# Fitting an antibody to an IDEAL domain protein

The antibody Fv in this post covers a mixed surface on an IDEAL domain protein from Bacillaceae. Hydrophobic side chains sit on strands and neighboring loops, and one loop carries an arginine just ahead of an acidic stretch of helix.

Target: MVKILLEYDLLIFQCCFKYTVFKFTNIDKTYYAAVVEMSDRGGEFEIIQSKVLNDLSDAKKYLLELNELNFRSDDIDELNESIHFLEE

Starting antibody: VH: EVQLVQSGAEVKKPGESLKISCKGSGYNVNKYALGWVRQMPGKGLEWMGMIYWSLDFIYYSEKFKVQVTISADKSISTAYLQWSSLKASDTAMYYCARENSRLSSALDYWGQGTLVTVSS VL: DIVMTQTPLSLSVTPGQPASISCRSSQSLLDSKGYTYLHWYLQKPGQSPQLLIYEASNRFSGVPDRFSGSGSGTDFTLKISRVEAEDVGVYYCMQAIQASRTFGQGTKVEIK

All structures and binding outcomes here are computational estimates, and none has been measured. Residues are numbered sequentially along each chain. Each mutant is made from and compared with the baseline, the best design so far.

## 1. Heavy-chain K31R + F57Y

Heavy-chain K31 rests on target L69, and heavy-chain F57 on target M38 and I48. The mutant ranks far lower. It has no reliable pose, and this pair alone cannot show which swap is responsible.

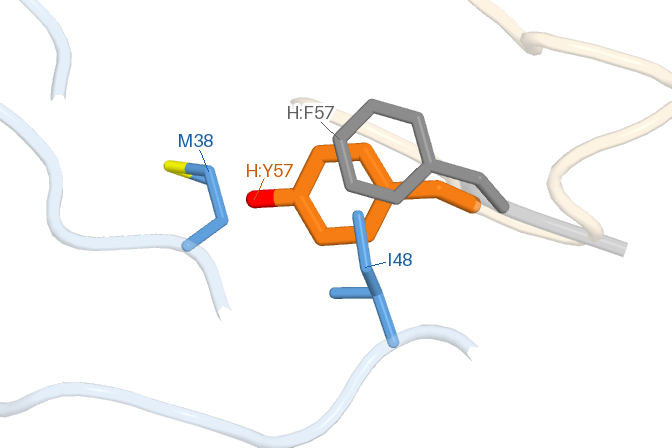
Heavy-chain F57Y beside target M38 and I48, with the old side chain gray, the new one orange and target residues blue. Dashes in these pictures mark polar contacts in a single prediction; some don't hold up in repeat predictions, and the text doesn't count them.

## 2. Light-chain Y35T + E55Y

Light-chain Y35 lies against target R72 and D74, hydrogen-bonding to the latter, while light-chain E55 grazes target R72. Predicted affinity decreases sharply. No convincing pose emerges; threonine may be too short to replace the ring, and losing a negative charge near arginine could also hurt.

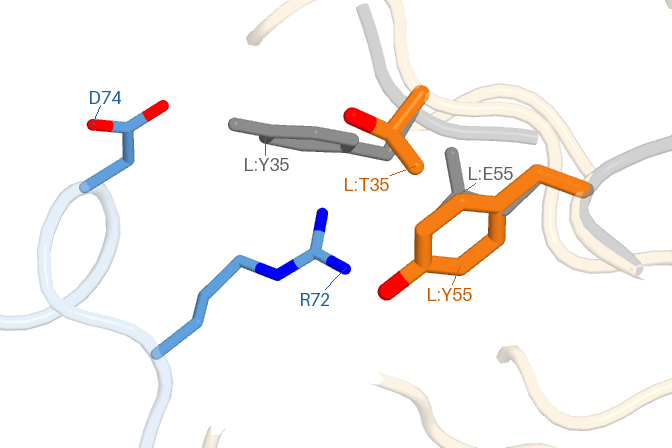
Light-chain Y35T + E55Y overlaid on the baseline pose, near target R72 and D74.

## 3. Heavy-chain F57Y

This time only the ring against target M38 and I48 changes. The swap is predicted to be very damaging, leaving the pose uncertain. An added hydroxyl probably suits this hydrophobic patch poorly, which could also account for mutant 1.

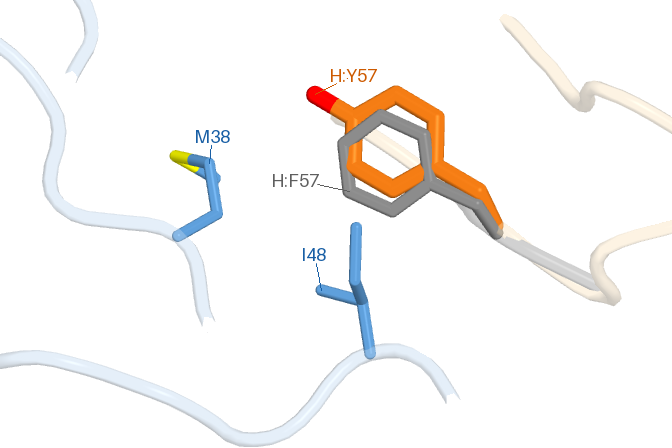
Heavy-chain F57Y overlaid on the baseline pose, near target M38 and I48.

## 4. Light-chain Q27Y + R101F

Light-chain Q27 hydrogen-bonds to target Q14, and light-chain R101 brushes target F13. The pair is computed to be strongly unfavorable. Without a dependable pose, it is unclear whether lost polar groups or added rings are to blame.

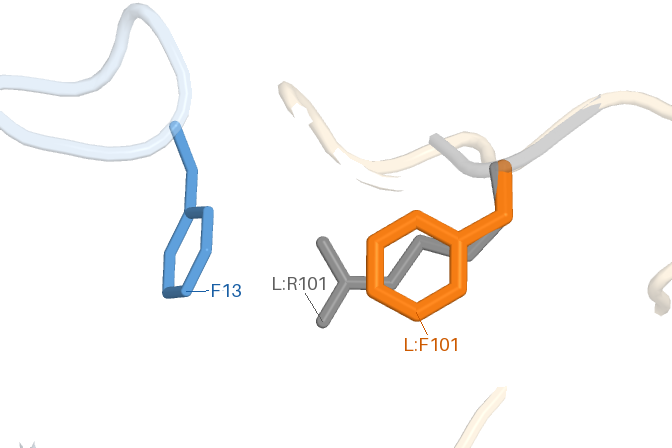
Light-chain R101F overlaid on the baseline pose, near target F13.

## 5. Heavy-chain S104R + light-chain A99E

Heavy-chain S104 hydrogen-bonds to target R72, and light-chain A99 pairs its backbone with that of target F13. The mutant ranks lower and cannot be placed reliably. The new arginine may repel target R72, or glutamate may crowd the backbone pairing.

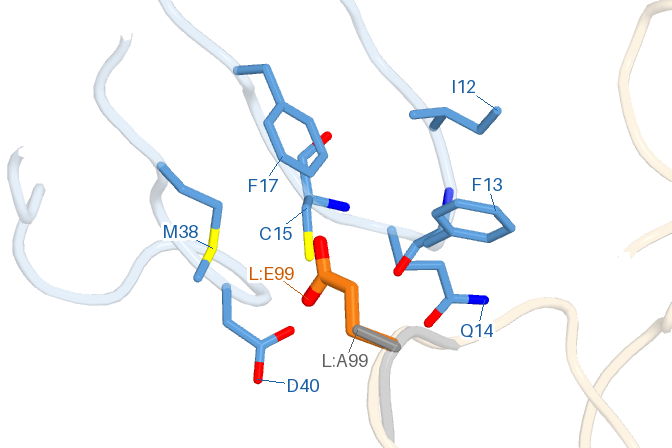
Light-chain A99E overlaid on the baseline pose, with target residues including F13, C15 and F17.

## 6. Heavy-chain K31R + S105D

Heavy-chain K31 contacts target L69, while heavy-chain S105 skims target F13. Predicted affinity decreases.

The arginine keeps the L69 contact, adding a salt bridge to target E68 and a backbone hydrogen bond with target N70. However, heavy-chain S54 loses its bond to N70, and heavy-chain L55 leaves target L66 and N70. Those losses may outweigh the gains.

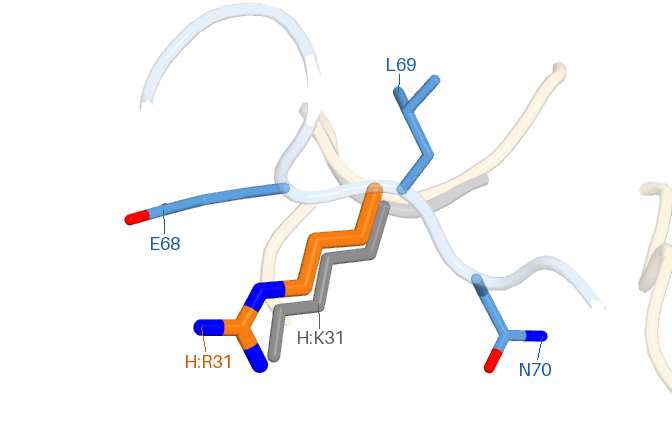
Heavy-chain K31R near target E68, L69 and N70, with the baseline overlaid on the new pose.

## 7. Heavy-chain L55T + S104D

Heavy-chain L55 nestles against target Q49, L66 and N70, and heavy-chain S104 bonds to target R72. This combination ranks far lower, with no trustworthy pose. Aspartate looks compatible with arginine, but it may fit badly here, or threonine may sacrifice too much hydrophobic contact.

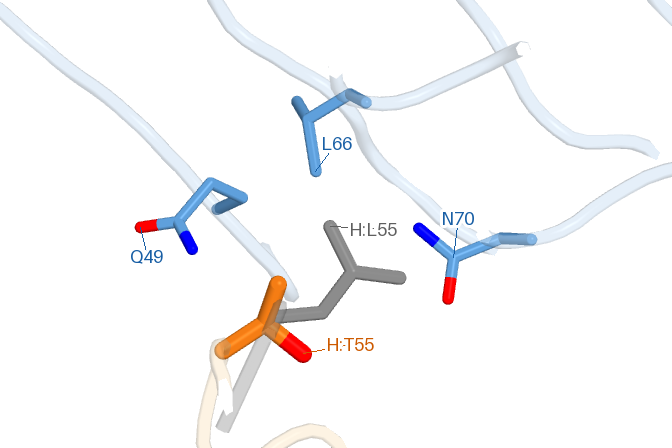
Heavy-chain L55T overlaid on the baseline pose, near target Q49, L66 and N70.

## 8. Heavy-chain Y59N + light-chain Q27N

Heavy-chain Y59 covers target M38 and hydrogen-bonds to target D40; light-chain Q27 bonds to target Q14. Shortening both is predicted to be highly damaging. The pose is unresolved, though the asparagines plausibly lack the necessary reach.

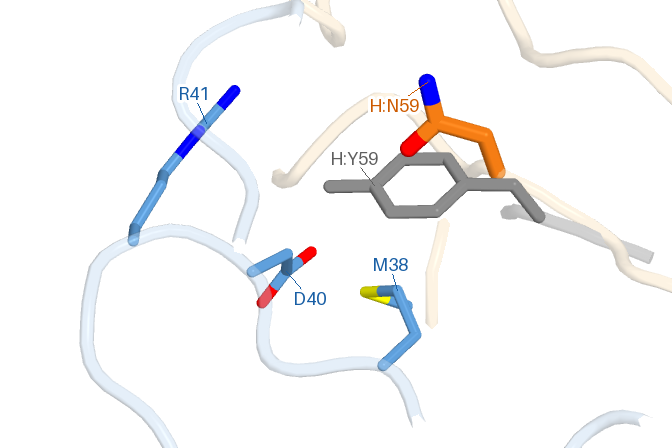
Heavy-chain Y59N with target M38, D40 and R41.

## 9. Light-chain E55W + A99W

Light-chain E55 lies at the edge of target R72, and light-chain A99 bonds to the backbone of target F13. Predicted affinity decreases steeply, and no clear pose remains. Tryptophan may be too bulky, especially where the backbones meet.

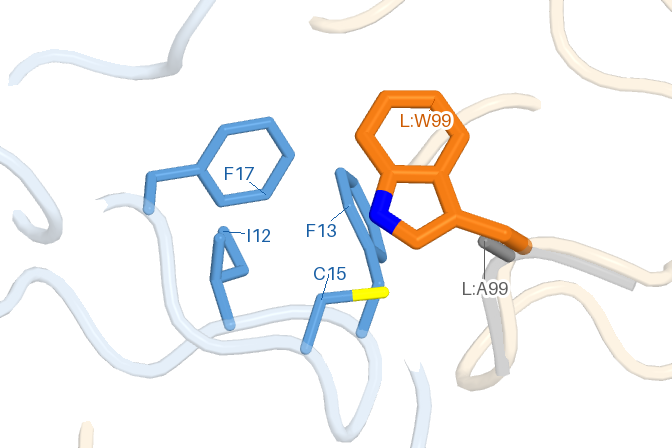
Light-chain A99W overlaid on the baseline pose, near target I12, F13, C15 and F17.

## 10. Light-chain R101A

This arginine makes only glancing contact with target F13. Removing it is computed to be strongly unfavorable and leaves the pose in doubt. So slight a contact does not explain the result; the side chain may support the antibody's own loops.

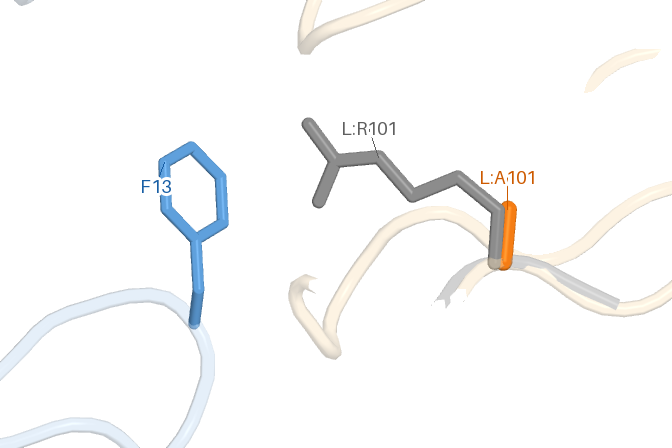
Light-chain R101A overlaid on the baseline pose, near target F13.

## 11. Light-chain S100L

This CDR-L3 serine just reaches target R41. The mutant ranks higher and becomes the baseline. Leucine makes equally little contact, while heavy-chain S54 gains contact with target L69 and light-chain Q27 loses its bond to target Q14. Any benefit seems indirect.

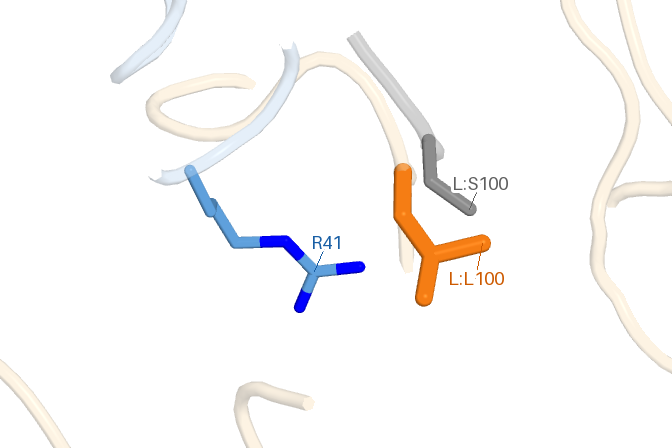
Light-chain S100L beside target R41.

## 12. Heavy-chain V29I + S105N

Heavy-chain V29 has no consistent target contact, and heavy-chain S105 grazes target F13. Together, the swaps are predicted to be very damaging. No reliable pose results, and the old contacts offer no explanation.

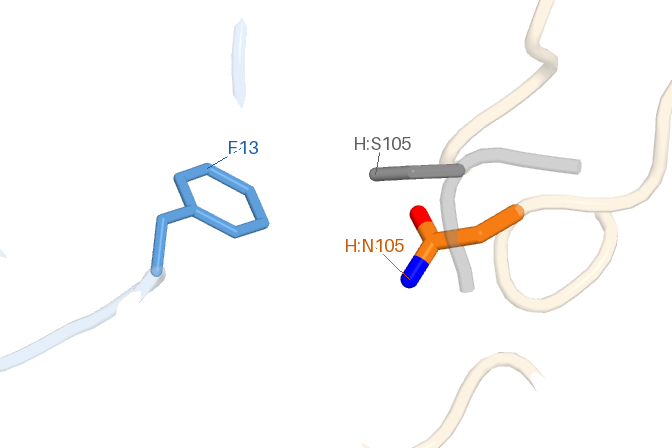
Heavy-chain S105N beside target F13.

## 13. Heavy-chain R102E + light-chain L100S

Heavy-chain R102, in CDR-H3, brushes target R72, while the light-chain swap restores serine near target R41. Predicted affinity increases, and both swaps carry forward.

The glutamate lies against target R72 and hydrogen-bonds to the backbone and side chain of target S73. Heavy-chain S101 also gains contact with target F71. Reversing the charge probably turns repulsion into attraction. Only heavy-chain R102E now differs from the starting antibody, so it accounts for the gain over that design.

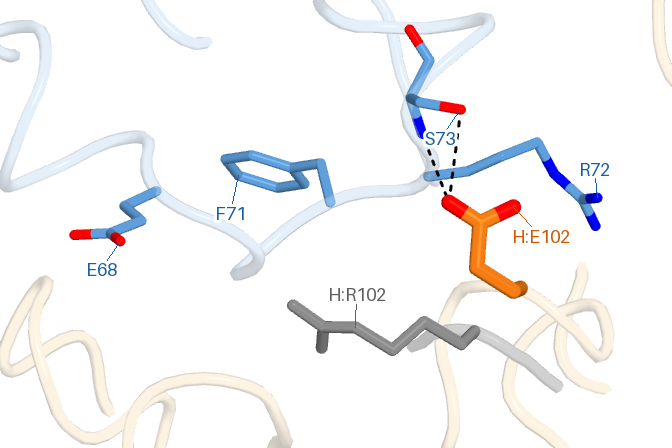
Heavy-chain R102E with target E68, F71, R72 and S73.

## 14. Light-chain Y35D + I97D

Light-chain Y35 spans target R72 and D74, and light-chain I97 lightly touches target F13 and Q14. The mutant ranks far lower. Light-chain D35 forms a salt bridge with target R72, and light-chain D97 bonds to target Q14, but the tyrosine's contacts disappear. Charge may be a poor substitute for the ring, particularly near acidic target D74.

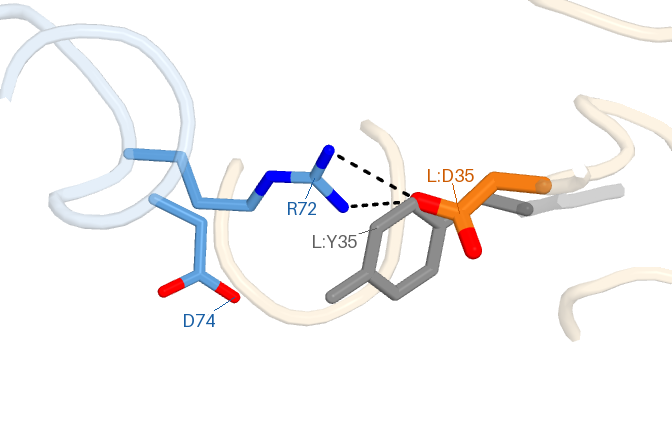
Light-chain Y35D beside target R72 and D74.

## 15. Heavy-chain S101R

This serine sits against target F71 and R72. The swap is predicted to be tolerated, ranking about the same, so the baseline stays. Arginine hydrogen-bonds to the backbone of target E68, L69 and F71, but heavy-chain E102 loses its packing against target R72 and its bond to the target S73 side chain. The changes appear to cancel.

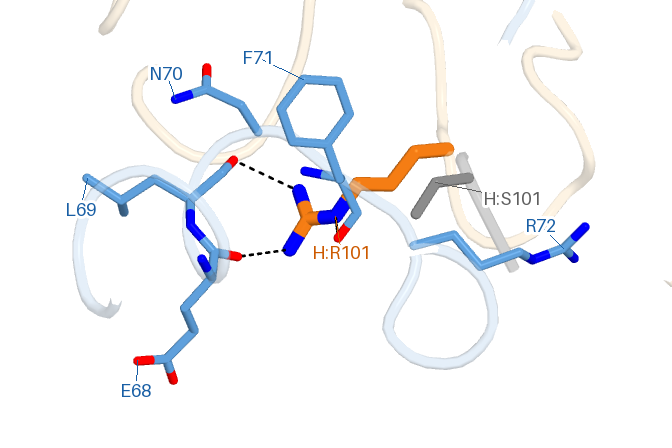
Heavy-chain S101R along target residues E68 to R72.

## 16. Heavy-chain A33N + Y52F

Heavy-chain A33 makes no lasting target contact, while heavy-chain Y52 leans on target N70 and F71. The pair is computed to be favorable and becomes the baseline.

Asparagine hydrogen-bonds to the backbone of target N70, and phenylalanine settles against target F13 and F71, although heavy-chain Y59 loses a bond to target R41. The new backbone bond or the better-matched aromatic cluster could explain the gain, but neither swap is tested alone.

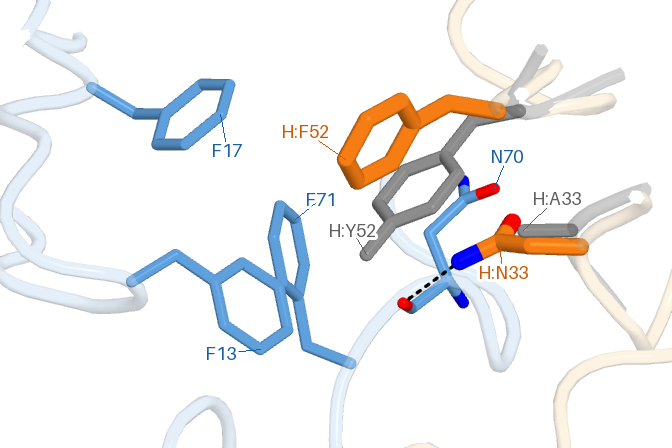
Heavy-chain A33N + Y52F with target F13, F17, N70 and F71.

## 17. Heavy-chain N33Y + S101W

Heavy-chain N33 and S101 bond to the backbone of target N70 and F71, respectively. Predicted affinity decreases greatly. Tyrosine keeps the N70 bond and tryptophan contacts target F71 and R72, but heavy-chain F52 loses target F13 and F71, and heavy-chain L55 also loses F71. The larger rings probably disrupt that hydrophobic cluster.

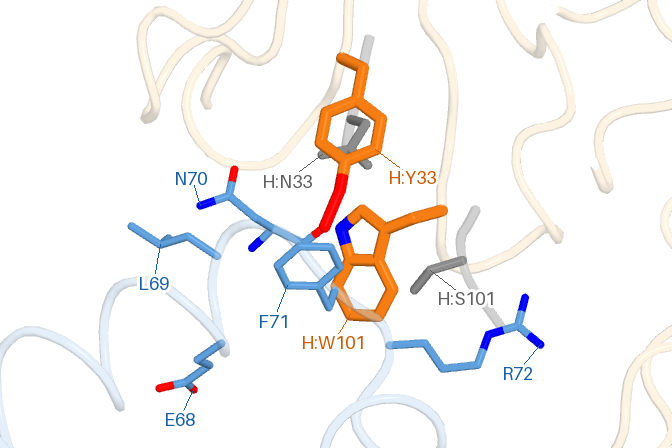
Heavy-chain N33Y + S101W along target residues E68 to R72.

## 18. Light-chain Y37F + E55Y

Light-chain Y37 skims target F13, R72 and D75, and light-chain E55 now forms a salt bridge with target R72. This mutant ranks far lower. The new tyrosine offers only a hydrogen bond to R72, and heavy-chain S101 and S104 lose their bonds to target F71 and R72. A new salt bridge from light-chain D31 to R72 apparently cannot compensate.

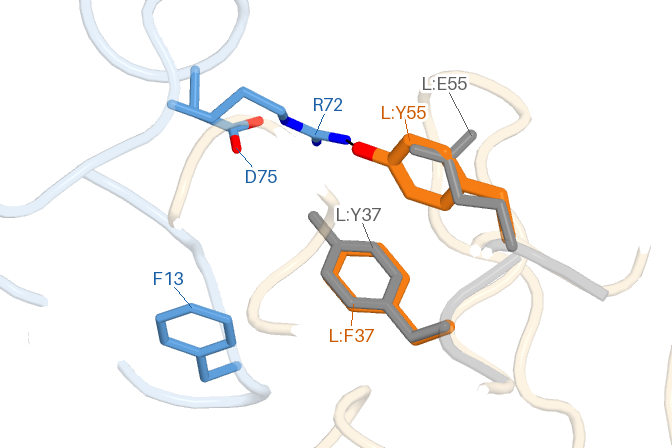
Light-chain Y37F + E55Y with target F13, R72 and D75.

## What this target wants

The best design is mutant 16, which carries heavy-chain A33N + Y52F + R102E. It ranks far higher than the start, and its interface is predicted with confidence.

Final antibody: VH: EVQLVQSGAEVKKPGESLKISCKGSGYNVNKYNLGWVRQMPGKGLEWMGMIFWSLDFIYYSEKFKVQVTISADKSISTAYLQWSSLKASDTAMYYCARENSELSSALDYWGQGTLVTVSS VL: DIVMTQTPLSLSVTPGQPASISCRSSQSLLDSKGYTYLHWYLQKPGQSPQLLIYEASNRFSGVPDRFSGSGSGTDFTLKISRVEAEDVGVYYCMQAIQASRTFGQGTKVEIK

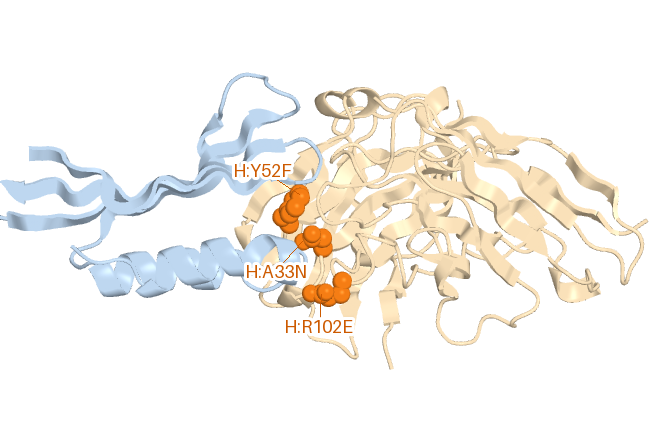
The final complex, with the target pale blue, the antibody pale orange and side chains that differ from the start as orange spheres.

The predictions favor surrounding target R72 with glutamates at heavy-chain 102 and light-chain 55, serine at heavy-chain 104 and tyrosine at light-chain 35. They favor hydrophobic side chains in CDR-H2: heavy-chain F52 against target F13 and F71, heavy-chain L55 against target L66 and F71, and heavy-chain F57 against target M38 and I48.

Compact polar residues at heavy-chain 33 and 101 suit the backbone of target N70 and F71, while heavy-chain Y59 reaches target D40. Light-chain Q98 bonds to target Q14, and small light-chain A99 pairs with the backbone of target F13.

The clearest changes to avoid are adding a hydroxyl at heavy-chain 57 and trimming light-chain R101 to alanine. Paired swaps also argue, less directly, against aromatics at light-chain 55, short residues at light-chain 35, larger ones at light-chain 99, and new contacts that displace existing ones.